# Mutations in an antibody Fv designed against a DUF4911 domain-containing protein

Target, a DUF4911 domain-containing protein from Desulfocapsaceae (possibly one domain of it): MAVLKTQYLRISKDKFHYLKFILEGYDNLAILSSFDNNGVVVLRYPDGLSRELFELLESIAVDIGPGF

Starting Fv: VH: QVQLVESGGNVVQPGRSLRLSCTASGFTFSRADMHWVRQAPDKGLEWVAIILANGNKKFYADSVKGRFTISRDNSKDTLYLQMNSLRAEDTAVYYCAKTHFLFLGEEDDVVWGQGTTVTVSS VL: DIQMTQSPSTLSASVGDRVTITCRASQSIYEILAWYQQKPGKAPKLLIYKADNLESGVPSRFSGSGSGTEFTLTISGLQPDDFATYYCQQNLRLMTFGQGTKVEIK

A model of the two together, with the target as the first chain:
């Protein structure tokens, strides 16, 4: 069983469903485990998929990032 | 390697103005939230202001709101702090700091400069 | 604002002692907490990030723990170089610091 790692992101509050949709389109590369009033999301992902996840996140960072 | 270099600190009289600069290198400046943090002599660290990566939102500590303006020039990888109506209690070492605009808490998330000293006295 | 309350304010200890500093957040900050060491006339130096991850080059006698609202920094086997002021810092919403803990020689 793969060990799950945690990544915390601050995203624009209106981008939660967009991020969820993107992750689902990439065969649930990571699972969104929480979203709060501060725009903080908690991603859980298999350690073996770290490179793939971070490459994806960097590719959409401008689209989801600025914590407005 | 990531570097932040503050400049512009000086000795000034109360009521005067001063502009600080922070030159950045070794990271993608336009993808960093930038902060000013200060430390008065023999006191703790006090957060002063943030400007978000794209420059659209700024937030200030209550102690400086209305007097200080944070700004950035992403074409020059430079952060600024315009300090107006300076008071004796603004005397401090001013540090610039960066945080990643997306990822939270990672090793390279928060990086500090060396500081520049502002003294406000008669 | 997320308030950070640090204790104790001052701690007297001898070389070789185990010291523990605590930091409490006014609301959950998950594990998004850093510990800094500062010596007089110097900028703060990162020791621990993400609550329990040791910064590269920091001695293994430093360790961190906690999540949510309560966090600790532990120095096992205090050395002369460790007499300094320590700050906790949250980075979940803006940036706020504990008031500092000065570790002094006994």
């Amino acid at each position: 069983m793969a060990v799950l790692k945690t990544q915390y992101l601050r995203i624009s509050k209106d981008k939660f469903h967009y991020l969820k949709f993107i992750l689902e389109g990439y065969d649930n590369l990571a699972i969104l485990s929480s979203f709060d009033n501060n725009g903080v999301v908690v991603l859980r992902y298999p350690d073996g998929l770290s490179r793939e996840l971070f490459e994806l996140l960097e590719s959409i960072a401008v689209d989801i990032g600025p914590g407005f | 390697q990531v570097q932040l270099v503050e400049s512009g600190g000086n000795v000034v009289q109360p009521g005067r103005s001063l502009r600080l600069s922070c030159t950045a290198s070794g990271f993608t400046f336009s993808r960093a939230d930038m902060h000013w943090v200060r430390q008065a002599p023999d006191k703790g660290l006090e957060w002063v202001a943030i400007i978000l990566a794209n420059g659209n939102k700024k937030f200030y500590a209550d102690s400086v709101k209305g007097r200080f303006t944070i700004s950035r020039d992403n074409s020059k990888d430079t952060l600024y702090l315009q300090m107006n109506s300076l008071r004796a209690e603004d005397t401090a070492v001013y540090y610039c700091a960066k945080t990643h605009f997306l990822f939270l808490g990672e090793e390279d998330d928060v990086v500090w400069g060396q500081g520049t000293t502002v003294t406000v006295s008669s | 604002d997320i308030q950070m309350t640090q204790s104790p304010s001052t701690l007297s200890a001898s070389v070789g002692d185990r010291v523990t500093i605590t930091c409490r957040a006014s609301q959950s900050i998950y594990e998004i907490l850093a510990w800094y060491q500062q010596k007089p006339g110097k900028a703060p130096k990162l020791l621990i990030y993400k609550a329990d991850n040791l910064e590269s080059g920091v001695p293994s006698r430093f360790s961190g723990s906690g999540s949510g609202t309560e966090f600790t920094l532990t120095i096992s086997g205090l050395q002369p170089d460790d007499f300094a002021t320590y700050y906790c810092q949250q980075n979940l919403r803006l940036m706020t610091f504990g008031q500092g803990t000065k570790v002094e020689i006994k």

The site comprised strand residues 6–10 and Val40, a helical face bearing Phe54, Leu57, Glu58, Ala61, Val62 and Ile64, and loop residues Ile11, Phe35 and 65–68. In the starting design, CDR-H3 (VH 101–106) lay across the strand and helix, while the VL loops gathered around target Tyr8. Numbering is sequential along each chain; antibody residues are labelled VH or VL, and unlabelled residues belong to the target.

All structures and outcomes were computed by structure prediction, and binding was never measured. Each candidate was made from, and compared with, the best design up to that point, called the parent.

## VL Asn91Arg

VL Asn91, in CDR-L3, only grazed Arg10. Its replacement by arginine was predicted to be helpful, and this candidate became the parent. The arginine made no consistent contact with the target, so the contacts did not explain the gain.

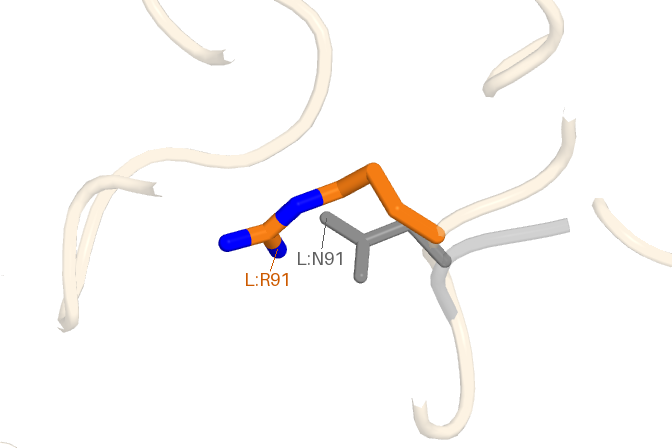
VL Asn91Arg, with the old side chain in gray and the new in orange; target residues, blue in the close-ups, are too distant to appear here. Throughout, dashed lines are the polar contacts of just the one model drawn; the text counts only contacts that most of the models share.

## VH Phe103Gly

VH Phe103, in CDR-H3, rested against Gln7 and Leu9 on the strand and Leu57 and Glu58 on the helix. Glycine here was predicted to be very harmful. It merely brushed Gln7 and Tyr8, and VH Phe101 lost Gly65 and Phe68. Removing the ring probably left the largely nonpolar space between strand and helix unfilled.

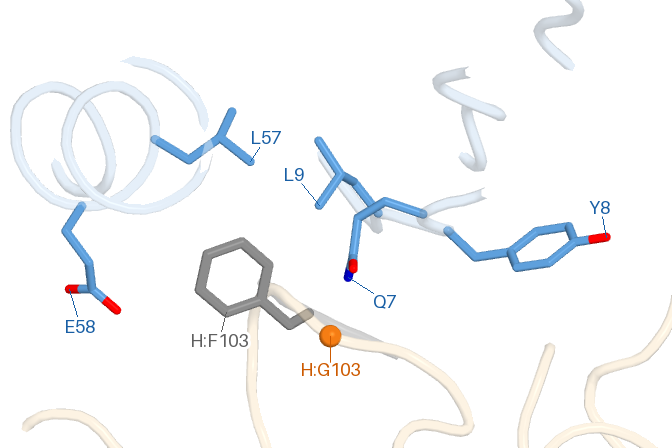
VH Phe103Gly with target Gln7, Tyr8, Leu9, Leu57 and Glu58.

## VL Glu31Gln

VL Glu31, in CDR-L1, lay against Tyr8 and hydrogen-bonded to it. The mutation to glutamine was predicted to be harmless, with no gain, and the parent was retained. Glutamine kept the packing without the bond, suggesting that neither this bond nor the negative charge was essential.

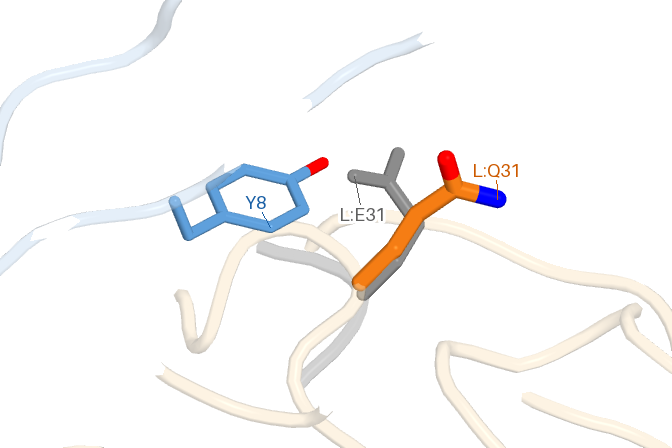
VL Glu31Gln with target Tyr8.

## VH Phe103Gln, VH Leu104Gly and VL Arg93Lys

VH Phe103 bridged strand and helix, VH Leu104 paired its backbone with Tyr8 and contacted Tyr8, Leu9, Arg10 and Val40, and VL Arg93 grazed Arg10 and Asn38. Together, the mutations were predicted to be severely harmful. The Fv shifted on the target: VH Gln103 took over the backbone pairing with Tyr8, while VH Gly104 and VL Lys93 made only glancing contacts. Losing two adjacent hydrophobic side chains was a likely cause, although no mutation was isolated.

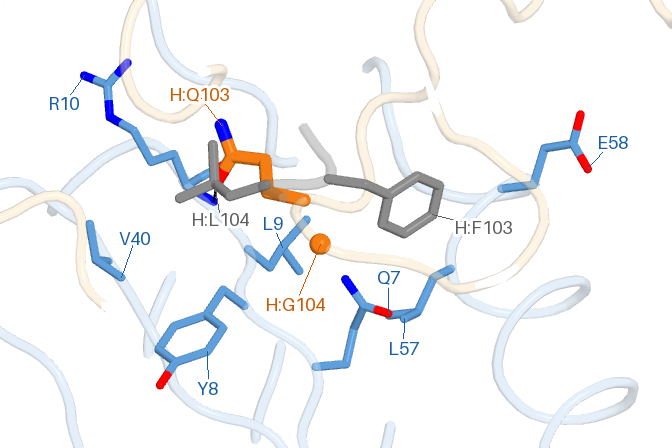
VH Phe103Gln and VH Leu104Gly with target Gln7 to Arg10, Val40, Leu57 and Glu58.

## VL Leu92Asn

VL Leu92, in CDR-L3, touched Val40 and hydrogen-bonded through its backbone to Arg10. Asparagine was predicted to be neutral and was not adopted. It preserved the backbone bond and exchanged the Val40 contact for a hydrogen bond to Asn38, while VH Arg31 lost its salt bridge to Glu58. The polar gain may have offset the losses.

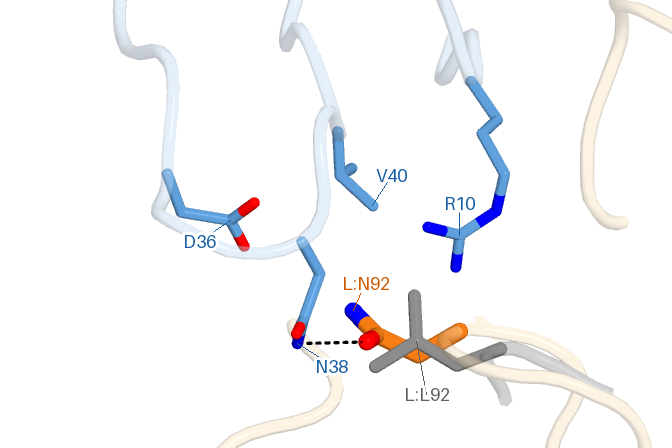
VL Leu92Asn with target Arg10, Asp36, Asn38 and Val40.

## VL Tyr30Ser

VL Tyr30, in CDR-L1, leaned on Tyr8 and Val40 and hydrogen-bonded to Asp36. Serine was predicted to be helpful and was carried forward in the new parent. It contacted Tyr8 and Phe35 and formed a hydrogen bond to Tyr8, as VL Glu31 lost its own. A small polar residue may have fitted beside these target rings more easily than another bulky aromatic.

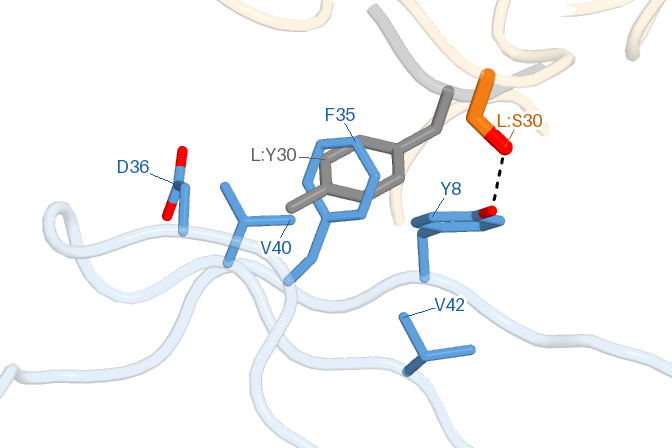
VL Tyr30Ser with target Tyr8, Phe35, Asp36, Val40 and Val42.

## VH Leu102Val, VH Leu104Gln and VL Glu31Met

VH Leu102 paired its backbone with Arg10 and nestled against Leu9, Ala61 and Ile64. VH Leu104 covered Tyr8 to Arg10 and Val40, and VL Glu31 touched Tyr8. The combination was predicted to be very harmful. Both backbone pairings survived, but VH Val102 no longer reached Ile64, VH Gln104 lost its packing with Tyr8 and Val40, and VL Met31 scarcely met Tyr8. Backbone pairing was apparently insufficient without close nonpolar packing.

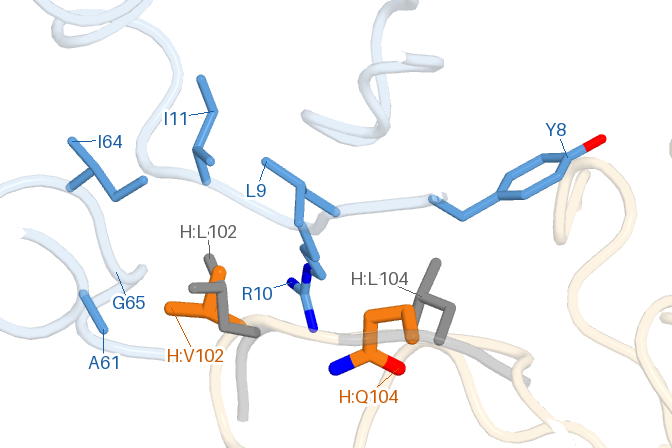
VH Leu102Val and VH Leu104Gln with target Tyr8 to Ile11, Ala61, Ile64 and Gly65.

## VH Arg31Leu, VH Leu102Trp and VH Glu106Asn

VH Arg31, in CDR-H1, skimmed Glu58, Ala61 and Val62, VH Leu102 sat against Leu9, Ala61 and Ile64, and VH Glu106 lay against Gln7 and hydrogen-bonded to it. This candidate's mutations were predicted to be harmful. VH Trp102 added a contact with Leu57, VH Asn106 kept the Gln7 bond but not the packing, and VH Leu31 only grazed Val62. The tryptophan's bulk or the missing positive charge near Glu58 could have contributed.

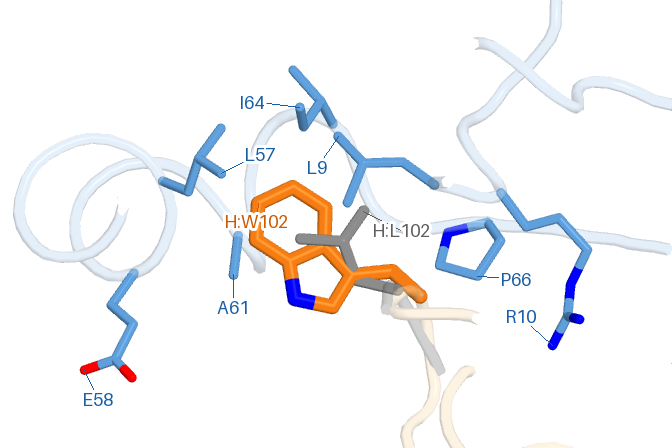
VH Leu102Trp with target Leu9, Arg10, Leu57, Glu58, Ala61, Ile64 and Pro66.

## VH Leu102Ala, VH Phe103Trp and VL Arg93Gln

VH Leu102 and VH Phe103 shared Leu9 and between them covered much of the helical face, while VL Arg93 lightly touched Arg10 and Asn38. The three mutations were jointly predicted to be highly harmful. VH Ala102 retained only its backbone pairing, VH Trp103 lost Phe54 and Glu58, and VL Gln93 stayed peripheral. The larger ring did not appear to compensate for its smaller neighbour.

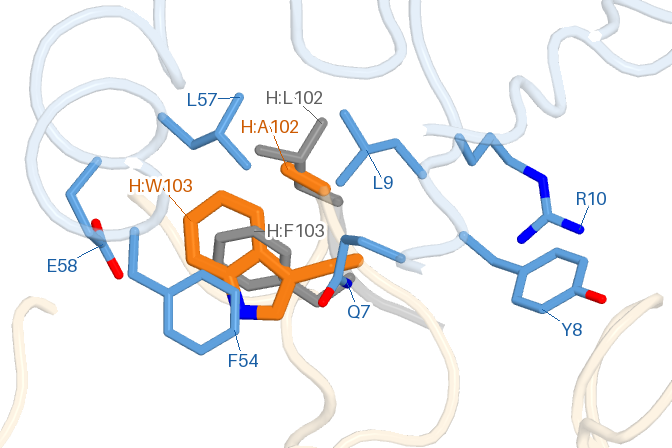
VH Leu102Ala and VH Phe103Trp with target Gln7 to Arg10, Phe54, Leu57 and Glu58.

## VH Phe103Ile

In this parent, VH Phe103 contacted Gln7, Leu9, Phe54, Leu57 and Glu58. Isoleucine was predicted to be harmful. Only the Phe54 contact remained, and VL Arg91 came close to the similarly charged Arg10. Hydrophobicity alone seemed inadequate, as the shorter, branched side chain did not span strand and helix.

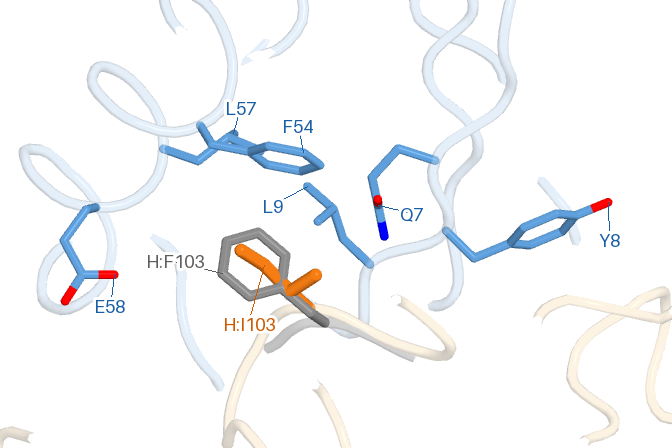
VH Phe103Ile with target Gln7, Tyr8, Leu9, Phe54, Leu57 and Glu58.

## VH Arg31Lys, VH Phe101Tyr and VL Arg93Pro

VH Phe101 lay on Ala61 and Gly65, while VH Arg31 skimmed the helix and VL Arg93 grazed Arg10 and Asn38. Mutating all three was predicted to be very harmful. VH Tyr101 kept its packing and added a hydrogen bond to the Val62 backbone, but VH Lys31 had no steady contact and VL Pro93 just brushed Arg10. Hydrogen bonds from VH Asn54 to Gly67 and from VL Ser30 to Tyr8 disappeared. These losses, and perhaps proline's constraint on CDR-L3, may have outweighed the new bond.

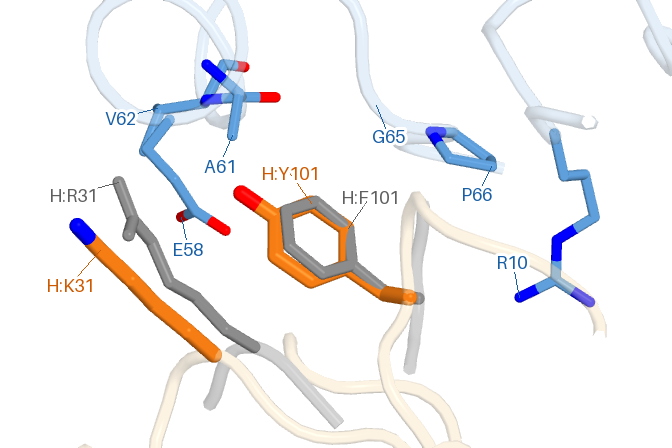
VH Phe101Tyr and VH Arg31Lys with target Arg10, Glu58, Ala61, Val62, Gly65 and Pro66.

## VH Leu104Tyr

VH Leu104 fitted against Tyr8, Leu9, Arg10 and Val40. Tyrosine in its place was predicted to be severely harmful. It kept the backbone pairing and gained a hydrogen bond to Arg10, but lost Leu9 and Val40, and VL Ser30 lost its bond to Tyr8. The long, polar-tipped ring was probably a poor match for the space leucine occupied.

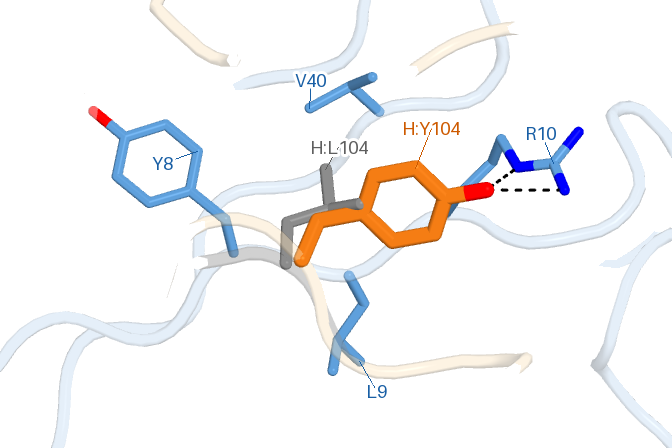
VH Leu104Tyr with target Tyr8, Leu9, Arg10 and Val40.

## VH Arg31Lys

VH Arg31, only loosely in contact with Glu58, Ala61 and Val62, was now mutated alone. Lysine was predicted to be harmful, though less so than the earlier triple mutation containing it. It still brushed Glu58 and Val62, while VH Asn54 lost its hold on Gly67. Positive charge was apparently insufficient, and arginine's longer reach and broader hydrogen-bonding group may have mattered.

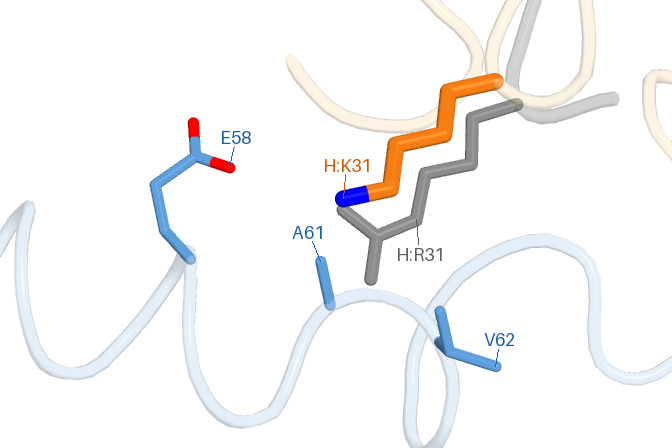
VH Arg31Lys with target Glu58, Ala61 and Val62.

## VH Leu104Phe

VH Leu104, paired with the Tyr8 backbone and touching Tyr8 to Arg10 and Val40, was changed to phenylalanine. The mutation was predicted to be harmful, though less severely than tyrosine. All those contacts persisted, so they offered little explanation, although VL Arg91 drew near the positive Arg10. Both aromatic results suggested that leucine's size and shape suited this position better.

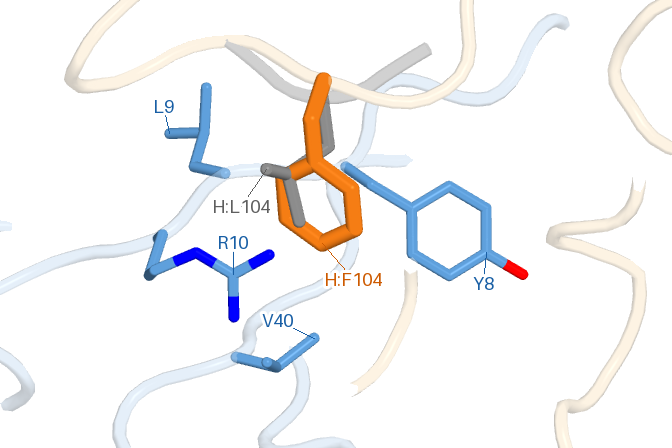
VH Leu104Phe with target Tyr8, Leu9, Arg10 and Val40.

## VH Ala53Gly, VH Phe103Tyr and VH Glu106Gln

VH Ala53, in CDR-H2, had no steady target contact, VH Phe103 spanned strand and helix, and VH Glu106 hydrogen-bonded to Gln7. The set was predicted to be helpful, and all three mutations passed into the new parent. VH Tyr103 gave up Gln7 but kept Leu9, Phe54, Leu57 and Glu58, adding a hydrogen bond to Glu58. VH Gly53 stayed clear of the target and VH Gln106 only grazed Gln7. Further bonds formed from VH Arg31 to the Glu58 backbone, VL Glu31 to Tyr8 and VL Lys50 to Thr6. A hydroxyl on a well-fitting ring was a plausible benefit, but it was not tested alone.

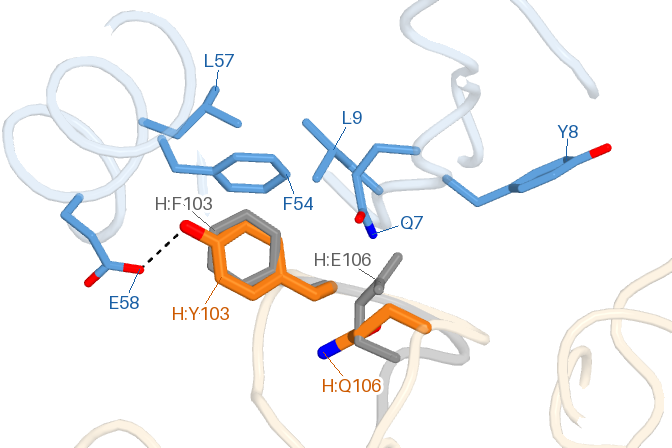
VH Phe103Tyr and VH Glu106Gln with target Gln7, Tyr8, Leu9, Phe54, Leu57 and Glu58.

## VH Tyr103Gly

VH Tyr103 lay against Leu9, Phe54, Leu57 and Glu58, with a hydrogen bond to the last. Glycine was predicted to be very harmful. It barely reached the strand, and neighbouring VH Leu102 lost Leu9 while VH Leu104 lost a backbone bond to Gln7. The ring probably both filled the site and helped seat the loop.

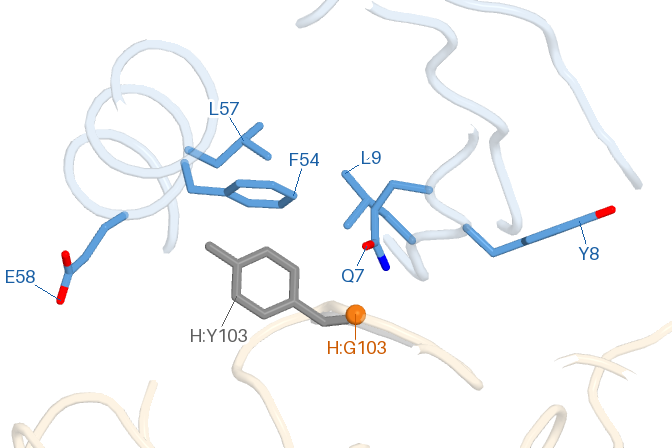
VH Tyr103Gly with target Gln7, Tyr8, Leu9, Phe54, Leu57 and Glu58.

## VH Ser30Met, VL Ser30Thr and VL Ile32Leu

VH Ser30 grazed Phe68, VL Ser30 hydrogen-bonded to Tyr8 and touched Phe35, and VL Ile32 rested on Tyr8. These mutations were predicted to be harmless but no improvement, so the parent stood. VH Met30 made no steady contact, while VL Thr30 and VL Leu32 both lay against Tyr8. The Phe35 contact was lost, as were the bonds from VL 30 to Tyr8 and VH Arg31 to the Glu58 backbone. Keeping Tyr8 covered may have mattered more than these particular interactions.

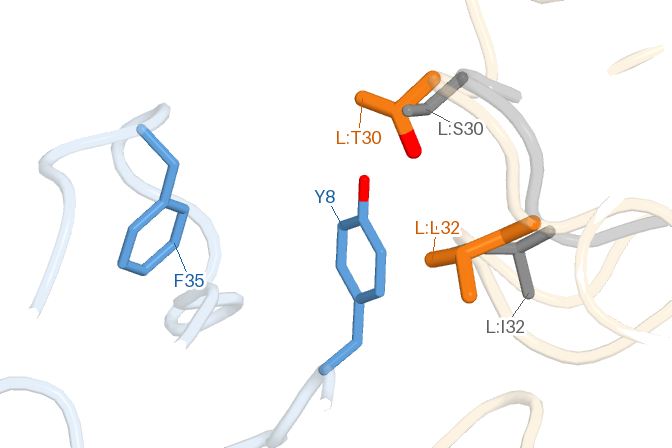
VL Ser30Thr and VL Ile32Leu with target Tyr8 and Phe35.

## The final design and what the target favored

The best design carried VH Ala53Gly, Phe103Tyr and Glu106Gln with VL Tyr30Ser and Asn91Arg. It was predicted to be far better than the starting Fv, although its modelled interface was only moderately confident.

Final Fv: VH: QVQLVESGGNVVQPGRSLRLSCTASGFTFSRADMHWVRQAPDKGLEWVAIILGNGNKKFYADSVKGRFTISRDNSKDTLYLQMNSLRAEDTAVYYCAKTHFLYLGQEDDVVWGQGTTVTVSS VL: DIQMTQSPSTLSASVGDRVTITCRASQSISEILAWYQQKPGKAPKLLIYKADNLESGVPSRFSGSGSGTEFTLTISGLQPDDFATYYCQQRLRLMTFGQGTKVEIK

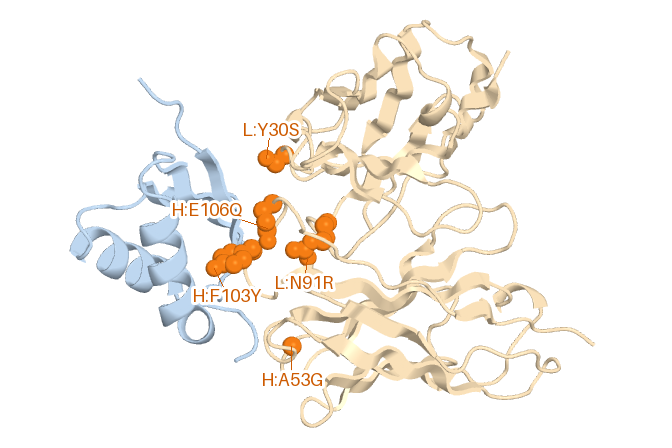
The final complex, with the target in pale blue, the Fv in pale orange and side chains that differ from the start as orange spheres.

The predictions favored an interface carried by VH 102–104, with backbone pairing to Tyr8 and Arg10 and closely fitted side chains. VH 103 called for phenylalanine or tyrosine spanning Leu9 and the helix, with tyrosine also bonding to Glu58. VH 104 favored leucine against the strand and Val40. Leucine also appeared to suit VH 102, near Ala61 and Ile64, though its alternatives were tried only in combinations.

Around this core, the predictions favored arginine over lysine at VH 31 near Glu58, a small hydroxyl-bearing residue at VL 30 beside Tyr8, and, for unclear reasons, arginine at VL 91. Glutamine at VL 31 and asparagine at VL 92 were tolerated. The changes to avoid were glycine or isoleucine at VH 103, aromatic rings at VH 104, and new hydrogen bonds gained at the expense of the core's nonpolar packing.